Scientist: The target is a predicted HicB-family nuclease of the RNase H fold from Planctomicrobium piriforme, possibly a single domain: MKIGETCRGGFSNTDSDRQKRYGIMARKKHTFQVLVEQDEEGWYVAECPALKGCYTQGKTYEEVMDNIRDVIELCLEELRASGQSVPTQPEIISVRRVEVVI

The starting antibody Fv, numbered sequentially along its heavy (H:) and light (L:) chains, is: VH: QVQLPESGPRLVKPSETLSLTCSVSGESVSNKYNRWTWIRQHPGKGLEWIGNIKRNGRTHYSPSLKTRLTISIDTSKNQFYLRLNSATAADTAVYYCARFRLSLHSGFNAYDAMDVWGQGTTVTVSS VL: DIVMTQSPLSLPVTPGEPASISCRSSQSLILEPFRNLLDWYLQKPGQSPQLLIYLVSNRFSGVPDRFSGSGSGTYFTLKISRVEAEDVGVYYCMQSFRFPLTFGQGTKVEIK

Backbone model:
Amino acid sequence: MKIGETCRGGFSNTDSDRQKRYGIMARKKHTFQVLVEQDEEGWYVAECPALKGCYTQGKTYEEVMDNIRDVIELCLEELRASGQSVPTQPEIISVRRVEVVI
Amino acid sequence: QVQLPESGPRLVKPSETLSLTCSVSGESVSNKYNRWTWIRQHPGKGLEWIGNIKRNGRTHYSPSLKTRLTISIDTSKNQFYLRLNSATAADTAVYYCARFRLSLHSGFNAYDAMDVWGQGTTVTVSS
Amino acid sequence: DIVMTQSPLSLPVTPGEPASISCRSSQSLILEPFRNLLDWYLQKPGQSPQLLIYLVSNRFSGVPDRFSGSGSGTYFTLKISRVEAEDVGVYYCMQSFRFPLTFGQGTKVEIK
């Protein structure tokens, strides 16, 4: 089950060392959980809960997924520029509906 | 210091195509956080959003103009364009290009705003 | 389309006095509980528009602190605590919640 963009880190130690030697920090793949919902008018709203304020919208599913990727990437650029660490979340194992009576 | 000068013919005959160029300087038109935008202002009236384009070619058009409107981008010239077919006198306006940019406010509060505008070019549609 | 309605459309002021402009949207502009996609632009005489306030209340770089914005949902206000001569022009609210992006009609602020 995949709601958002998935990134994987796959750099070898040799590649990482070369990049550090040239003053270039190796790109790391980060995976973020994205929640997408659709409103009554058919517009999509996407949220990345690991990053506060990371919301966007789009007219199509494809558009909102492109948009939320841009917001996530912008947030990560800000974290790197300010020296902050990338937030982590536990991996989602499942999403289920639970009925209750009150 | 991003600048967005508009250029193109100032007089367009009715039924002809209104064509404008926005030349982007100070940054790449391929910046992924920007929607390159056209806005117009009729004489004595307010601002009207026409449409925008991203580096991947995705566009959004004003519904009232959509059937006549094409916005395009040329990364090699660092420009984006407005074409409005079948011009009428109602298309007489000052045309602006603007940068509708995705940015962060304090931490992770993302927003889009038109933070850079061109100086505007007047187009008259008249016989 | 989201209709943006400004009031007043004309606002003559005396320098040093406060000014207040309202903007109403035909539907809520809330993307999340506290983020409203409403901006303010100023077009000074003979100039292109410029960004003044984004996300309801945040002043853009270089905007004096006499400008403040407030509101939520469908009703928003721009205030100038003490109007100066360089504040004359037409003020527009704009929503970026839905395409097409739409502006209010504008409020012309001028010195009396």

Every structure and effect on binding here comes from computation, not experiment.

Scientist: What do L:R98N and L:F99L do in CDR-L3?

Colleague: Predicted affinity decreases. L:Arg98 forms a salt bridge with target Asp39 and a hydrogen bond with Gln57; the shorter, neutral asparagine keeps only the packing against Trp43. Position 99 makes little contact either way. The pose also shifts, costing H:Phe108 hydrophobic contacts, so the arginine may be only part of the explanation.

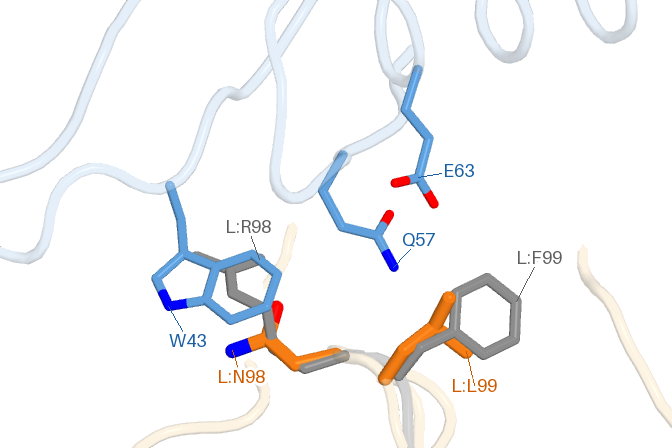
L:R98N and L:F99L near target Trp43, Gln57 and Glu63, with old side chains gray, new ones orange and target residues blue. In every panel, a dashed line is a polar contact in that particular model; some don't hold up in repeat predictions, and the text doesn't count them.

Scientist: What about H:K32Y, H:R35N, H:F108I and L:F99Y?

Colleague: They are predicted to diminish binding sharply. In the parent sequence, CDR-H1's H:Lys32 pairs with target Glu73 and H:Arg35 hydrogen-bonds to Asn67, while CDR-H3's H:Phe108 rests against Leu51, Lys52, Cys75 and Leu79. Removing positive charge opposite an acidic helix could hurt, but the variant cannot be placed reliably, so its contacts are unknown.

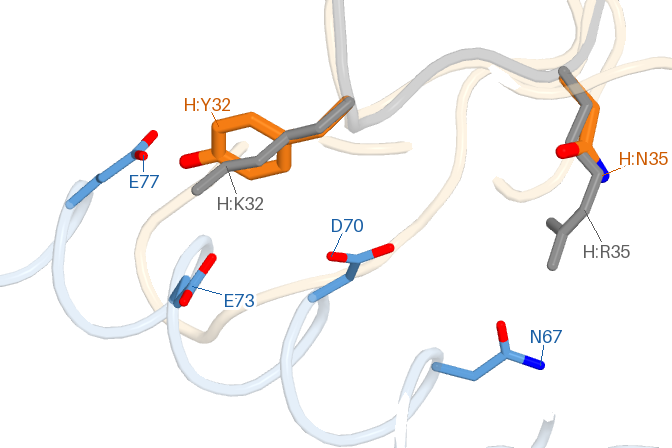
H:K32Y and H:R35N overlaid on the parent pose, near target Asn67, Asp70, Glu73 and Glu77.

Scientist: And H:R58Y in CDR-H2, with L:E32H in CDR-L1?

Colleague: Predicted affinity is essentially unchanged. Tyrosine gives up the arginine's salt bridge to target Asp66 and only grazes Glu63, while histidine lies against Tyr55 as the glutamate does. The pose moves, and that bridge appears dispensable here.

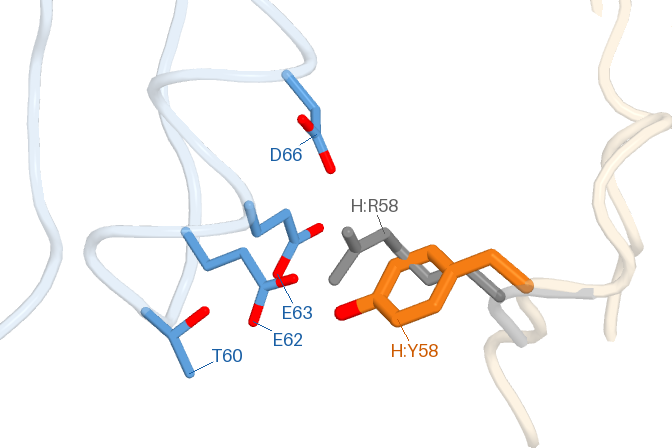
H:R58Y near target Thr60, Glu62, Glu63 and Asp66.

Scientist: Suppose we combine H:K32R, H:R58I, H:H60N and L:L31P?

Colleague: Predicted binding holds steady. H:Arg32 pairs with target Asp70 instead of Glu73, and H:Asn60 preserves the hydrogen bond to Glu63. H:Ile58 packs against Glu63 and Asp66, and as the pose shifts, H:Lys54 takes over the Asp66 bridge. In CDR-L1, proline loses the leucine's contacts with Tyr55, Thr56 and Gln57. Gains and losses may cancel.

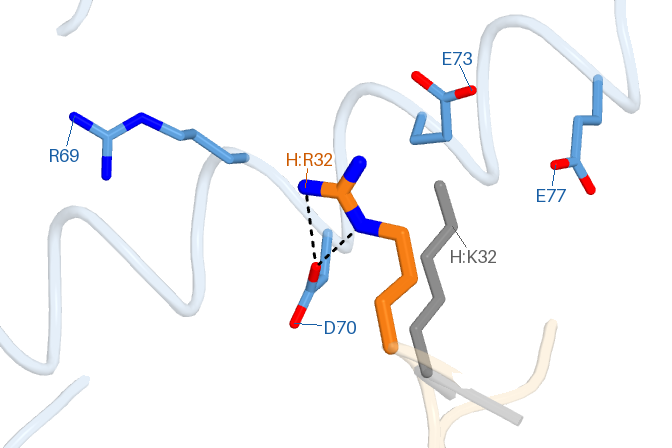
H:K32R near target Arg69, Asp70, Glu73 and Glu77.

Scientist: How do H:R35K, H:F108L, L:L29R and L:L37Y fare?

Colleague: Predicted affinity increases greatly, and this becomes the parent sequence. The new side chains themselves touch little. H:Lys35 drops the bond to target Asn67, H:Leu108 leaves the hydrophobic patch, and in CDR-L1, L:Arg29 brushes Glu40 and Glu41 while L:Tyr37 brushes Tyr55.

The pose shifts, however. L:Leu31 leaves the Tyr55 strand, H:Asn109 settles against Gly53 and Tyr55, and H:Ala110 makes a backbone-to-backbone hydrogen bond with Gly53. This reseating plausibly explains the gain, though no single change can be credited.

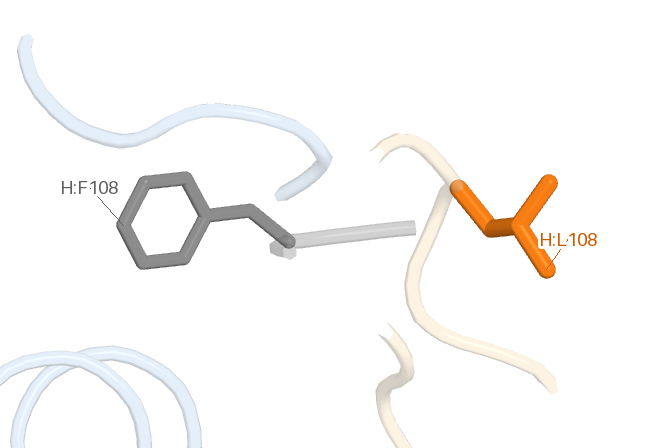
H:F108L, with the old binder overlaid on the new pose and no target residue close enough to draw.

Scientist: From that parent, what about H:K32R with H:N109S?

Colleague: There is no appreciable change in predicted affinity. Arginine again bridges to target Asp70, while still touching Glu73, so either positive side chain seems to suit these neighboring acids. The smaller serine in CDR-H3 only skims Gly53 and Tyr55, at no evident cost.

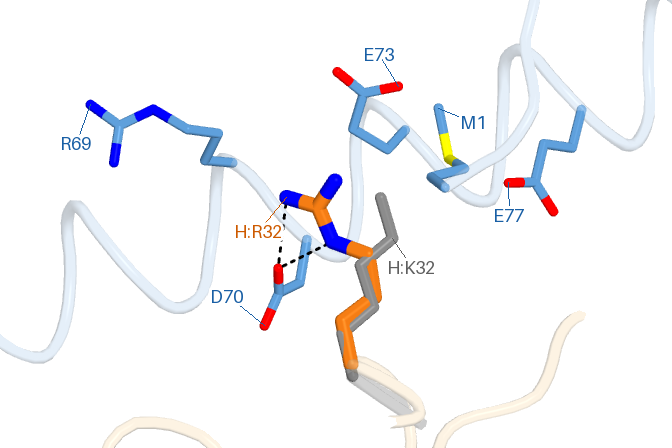
H:K32R near target Met1, Arg69, Asp70, Glu73 and Glu77.

Scientist: And H:L108E with L:F34R?

Colleague: Predicted binding stays level. CDR-L1's L:Phe34 covers target Val45, Tyr55, Thr56 and Gln57. Of these, arginine keeps only Tyr55, but it forms salt bridges with Glu37 and Glu47, perhaps trading packing for charge pairing. Position 108 remains marginal, just reaching Gly53.

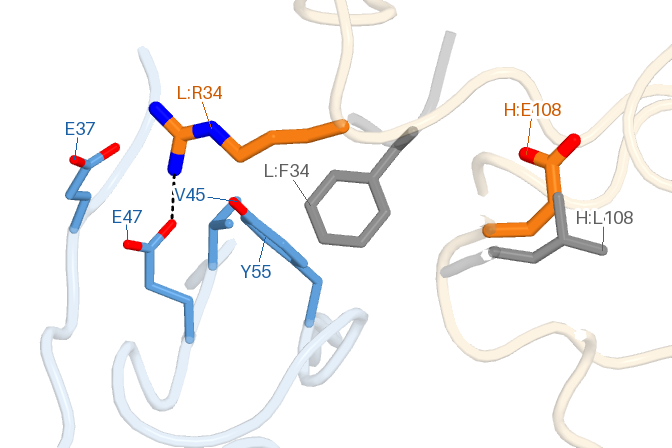
L:F34R and H:L108E near target Glu37, Val45, Glu47 and Tyr55, with the old binder overlaid on the new pose.

Scientist: What happens with H:N56M and H:R58G in CDR-H2?

Colleague: The pair is predicted to diminish binding. Methionine loses the asparagine's faint contact with target Asp66, glycine loses both the Asp66 bridge and the Glu63 packing, and the pose shifts. Since earlier variants tolerate tyrosine and isoleucine at 58, lost bulk or added loop flexibility seems likelier than lost charge alone. The methionine could also contribute.

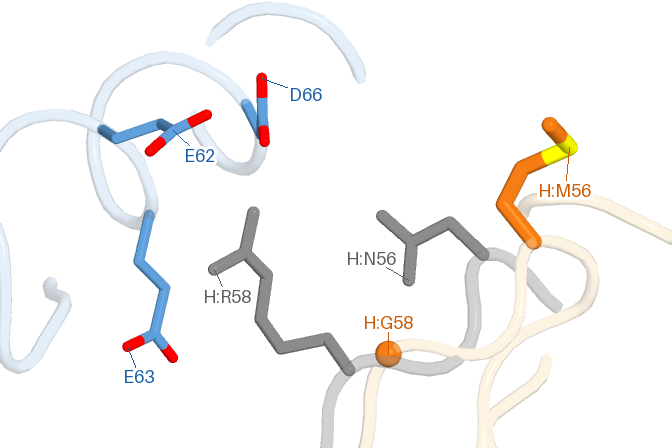
H:R58G and H:N56M near target Glu62, Glu63 and Asp66.

Scientist: How about H:S103Q, H:S106D, L:R29Q and L:S96M?

Colleague: Predicted affinity decreases steeply. In CDR-H3, position 103 still grazes target Leu74 and 106 stays clear. L:Gln29 loses touch with Glu40 and Glu41, while L:Met96 in CDR-L3 gains a backbone hydrogen bond to Gln57. Elsewhere, L:Arg98 loses its own Gln57 bond and H:Asn109 its packing. Those indirect losses may matter, as may making the antibody more negative against an acidic target.

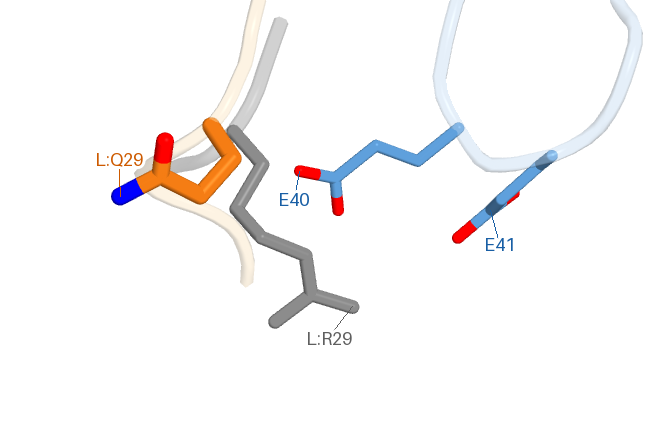
L:R29Q near target Glu40 and Glu41.

Scientist: What of H:Y33R, L:P33Y, L:F97M and L:R98W?

Colleague: A large decrease in affinity is predicted. L:Trp98 packs against target Asp39, Glu41 and Trp43, but lacks the arginine's salt bridges and Gln57 hydrogen bond. In CDR-H1, H:Arg33 pairs with Glu77 but forfeits the tyrosine's Asp70 packing and its bond to the Leu74 backbone. H:Lys66 also approaches the like-charged Lys59. L:Tyr33 and L:Met97 preserve the existing contacts, so I suspect the other two changes.

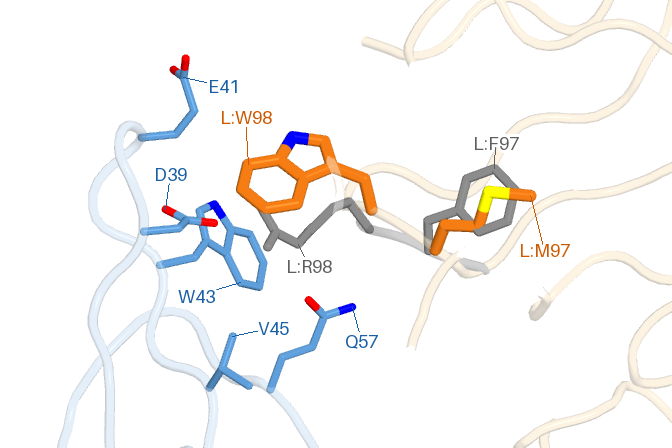
L:R98W and L:F97M near target Asp39, Glu41, Trp43, Val45 and Gln57.

Scientist: And H:K54Y, H:N109T, L:F34I and L:F97H together?

Colleague: These are predicted to diminish binding substantially. Tyrosine removes CDR-H2's salt bridge to target Asp70, and threonine retains just a trace of contact with Gly53. L:Ile34 reaches the same residues as phenylalanine. With the pose shifted, both the position 97 backbone and L:Arg98 lose hydrogen bonds to Gln57. The missing polar links are a plausible cause.

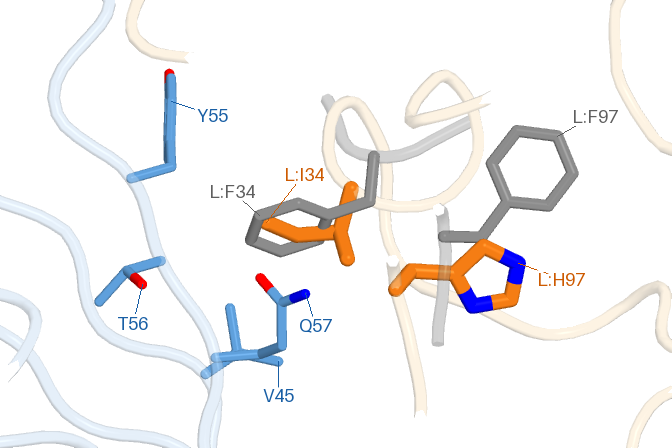
L:F34I and L:F97H near target Val45, Tyr55, Thr56 and Gln57.

Scientist: What do H:S103T and L:L31P do?

Colleague: They are predicted to boost binding, giving a new parent sequence. The contacts don't explain it: threonine grazes target Leu74 as serine does, and proline swaps packing on Val45 for light contact with Val45 and Asp39. Both residues restrict backbone motion and might steady their loops. But L:L31P also appears in an earlier variant with no net gain, so any benefit may depend on context.

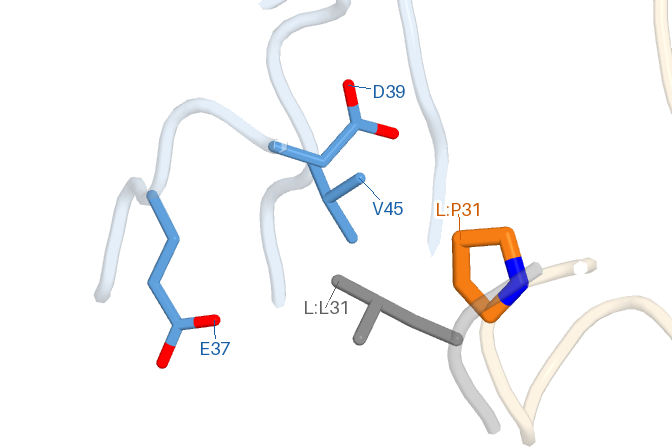
L:L31P near target Glu37, Asp39 and Val45.

Scientist: How does H:L104V with L:N58K compare?

Colleague: Predicted affinity is about the same. The smaller valine in CDR-H3 still meets target Leu74, Cys75 and Glu78, suggesting either aliphatic side chain serves. Position 58 in CDR-L2 stays off the target. H:Tyr33 loses its bond to the Leu74 backbone without apparent penalty.

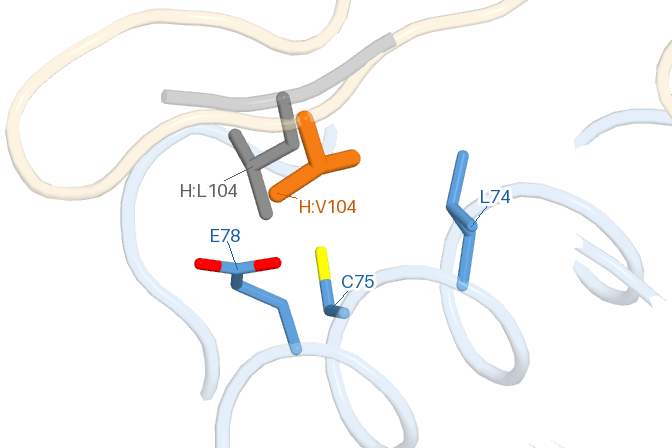
H:L104V near target Leu74, Cys75 and Glu78.

Scientist: And H:N109I with L:F34W?

Colleague: Here predicted affinity decreases. Tryptophan covers the same target residues as phenylalanine, while isoleucine leaves Tyr55 and hardly reaches Gly53. The serine variant tolerates weaker packing at 109, so branching near the backbone, shared by isoleucine and threonine, may be the problem. The larger ring could equally be what shifts the pose.

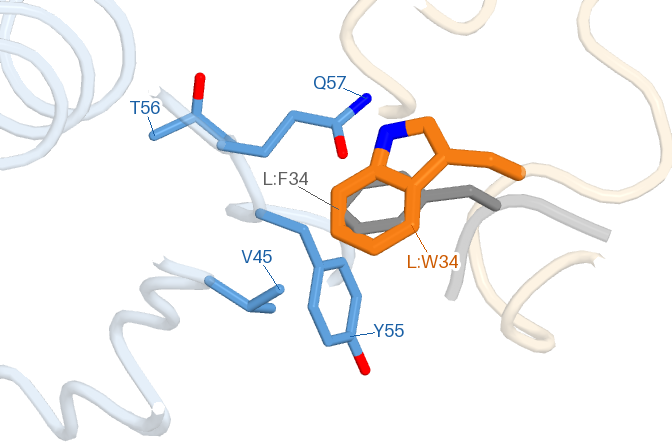
L:F34W near target Val45, Tyr55, Thr56 and Gln57.

Scientist: Which design comes out best overall?

Colleague: The one carrying H:R35K, H:S103T, H:F108L, L:L29R, L:L31P and L:L37Y. Its modelled interface is confident, and its predicted affinity is far above the starting design's: VH: QVQLPESGPRLVKPSETLSLTCSVSGESVSNKYNKWTWIRQHPGKGLEWIGNIKRNGRTHYSPSLKTRLTISIDTSKNQFYLRLNSATAADTAVYYCARFRLTLHSGLNAYDAMDVWGQGTTVTVSS VL: DIVMTQSPLSLPVTPGEPASISCRSSQSRIPEPFRNYLDWYLQKPGQSPQLLIYLVSNRFSGVPDRFSGSGSGTYFTLKISRVEAEDVGVYYCMQSFRFPLTFGQGTKVEIK

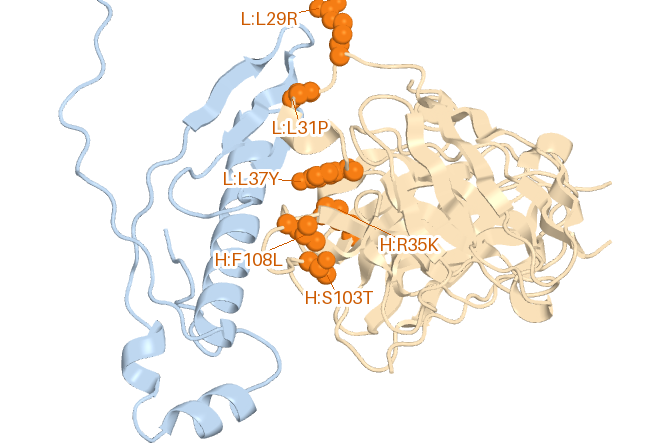
The final complex, with the target pale blue, the binder pale orange and side chains that differ from the start as orange spheres.

Scientist: So what does this target want from a binder?

Colleague: The predictions favor positive side chains facing its acids: H:Lys54 at Asp70, lysine or arginine at H:32 near Glu73, L:Arg29 at Glu40, and L:Arg98 at Asp39 and Glu41. Along the target's helix, they favor H:Tyr33 against Leu74 and Glu77, with aliphatic residues at H:102 and H:104 around Val71, Leu74 and Cys75.

On the strands, L:Phe34 covers Val45 and Tyr55, though arginine is tolerated, while L:Phe97's backbone and L:Arg98 hydrogen-bond to Gln57. Asparagine or serine suits H:109, beside H:Ala110's backbone bond to Gly53.

They disfavor variants that replace L:Arg98 or H:Lys54, break the Gln57 bonds, or put glycine at H:58 or threonine or isoleucine at H:109. Every variant combines changes, so these single-position preferences remain inferences.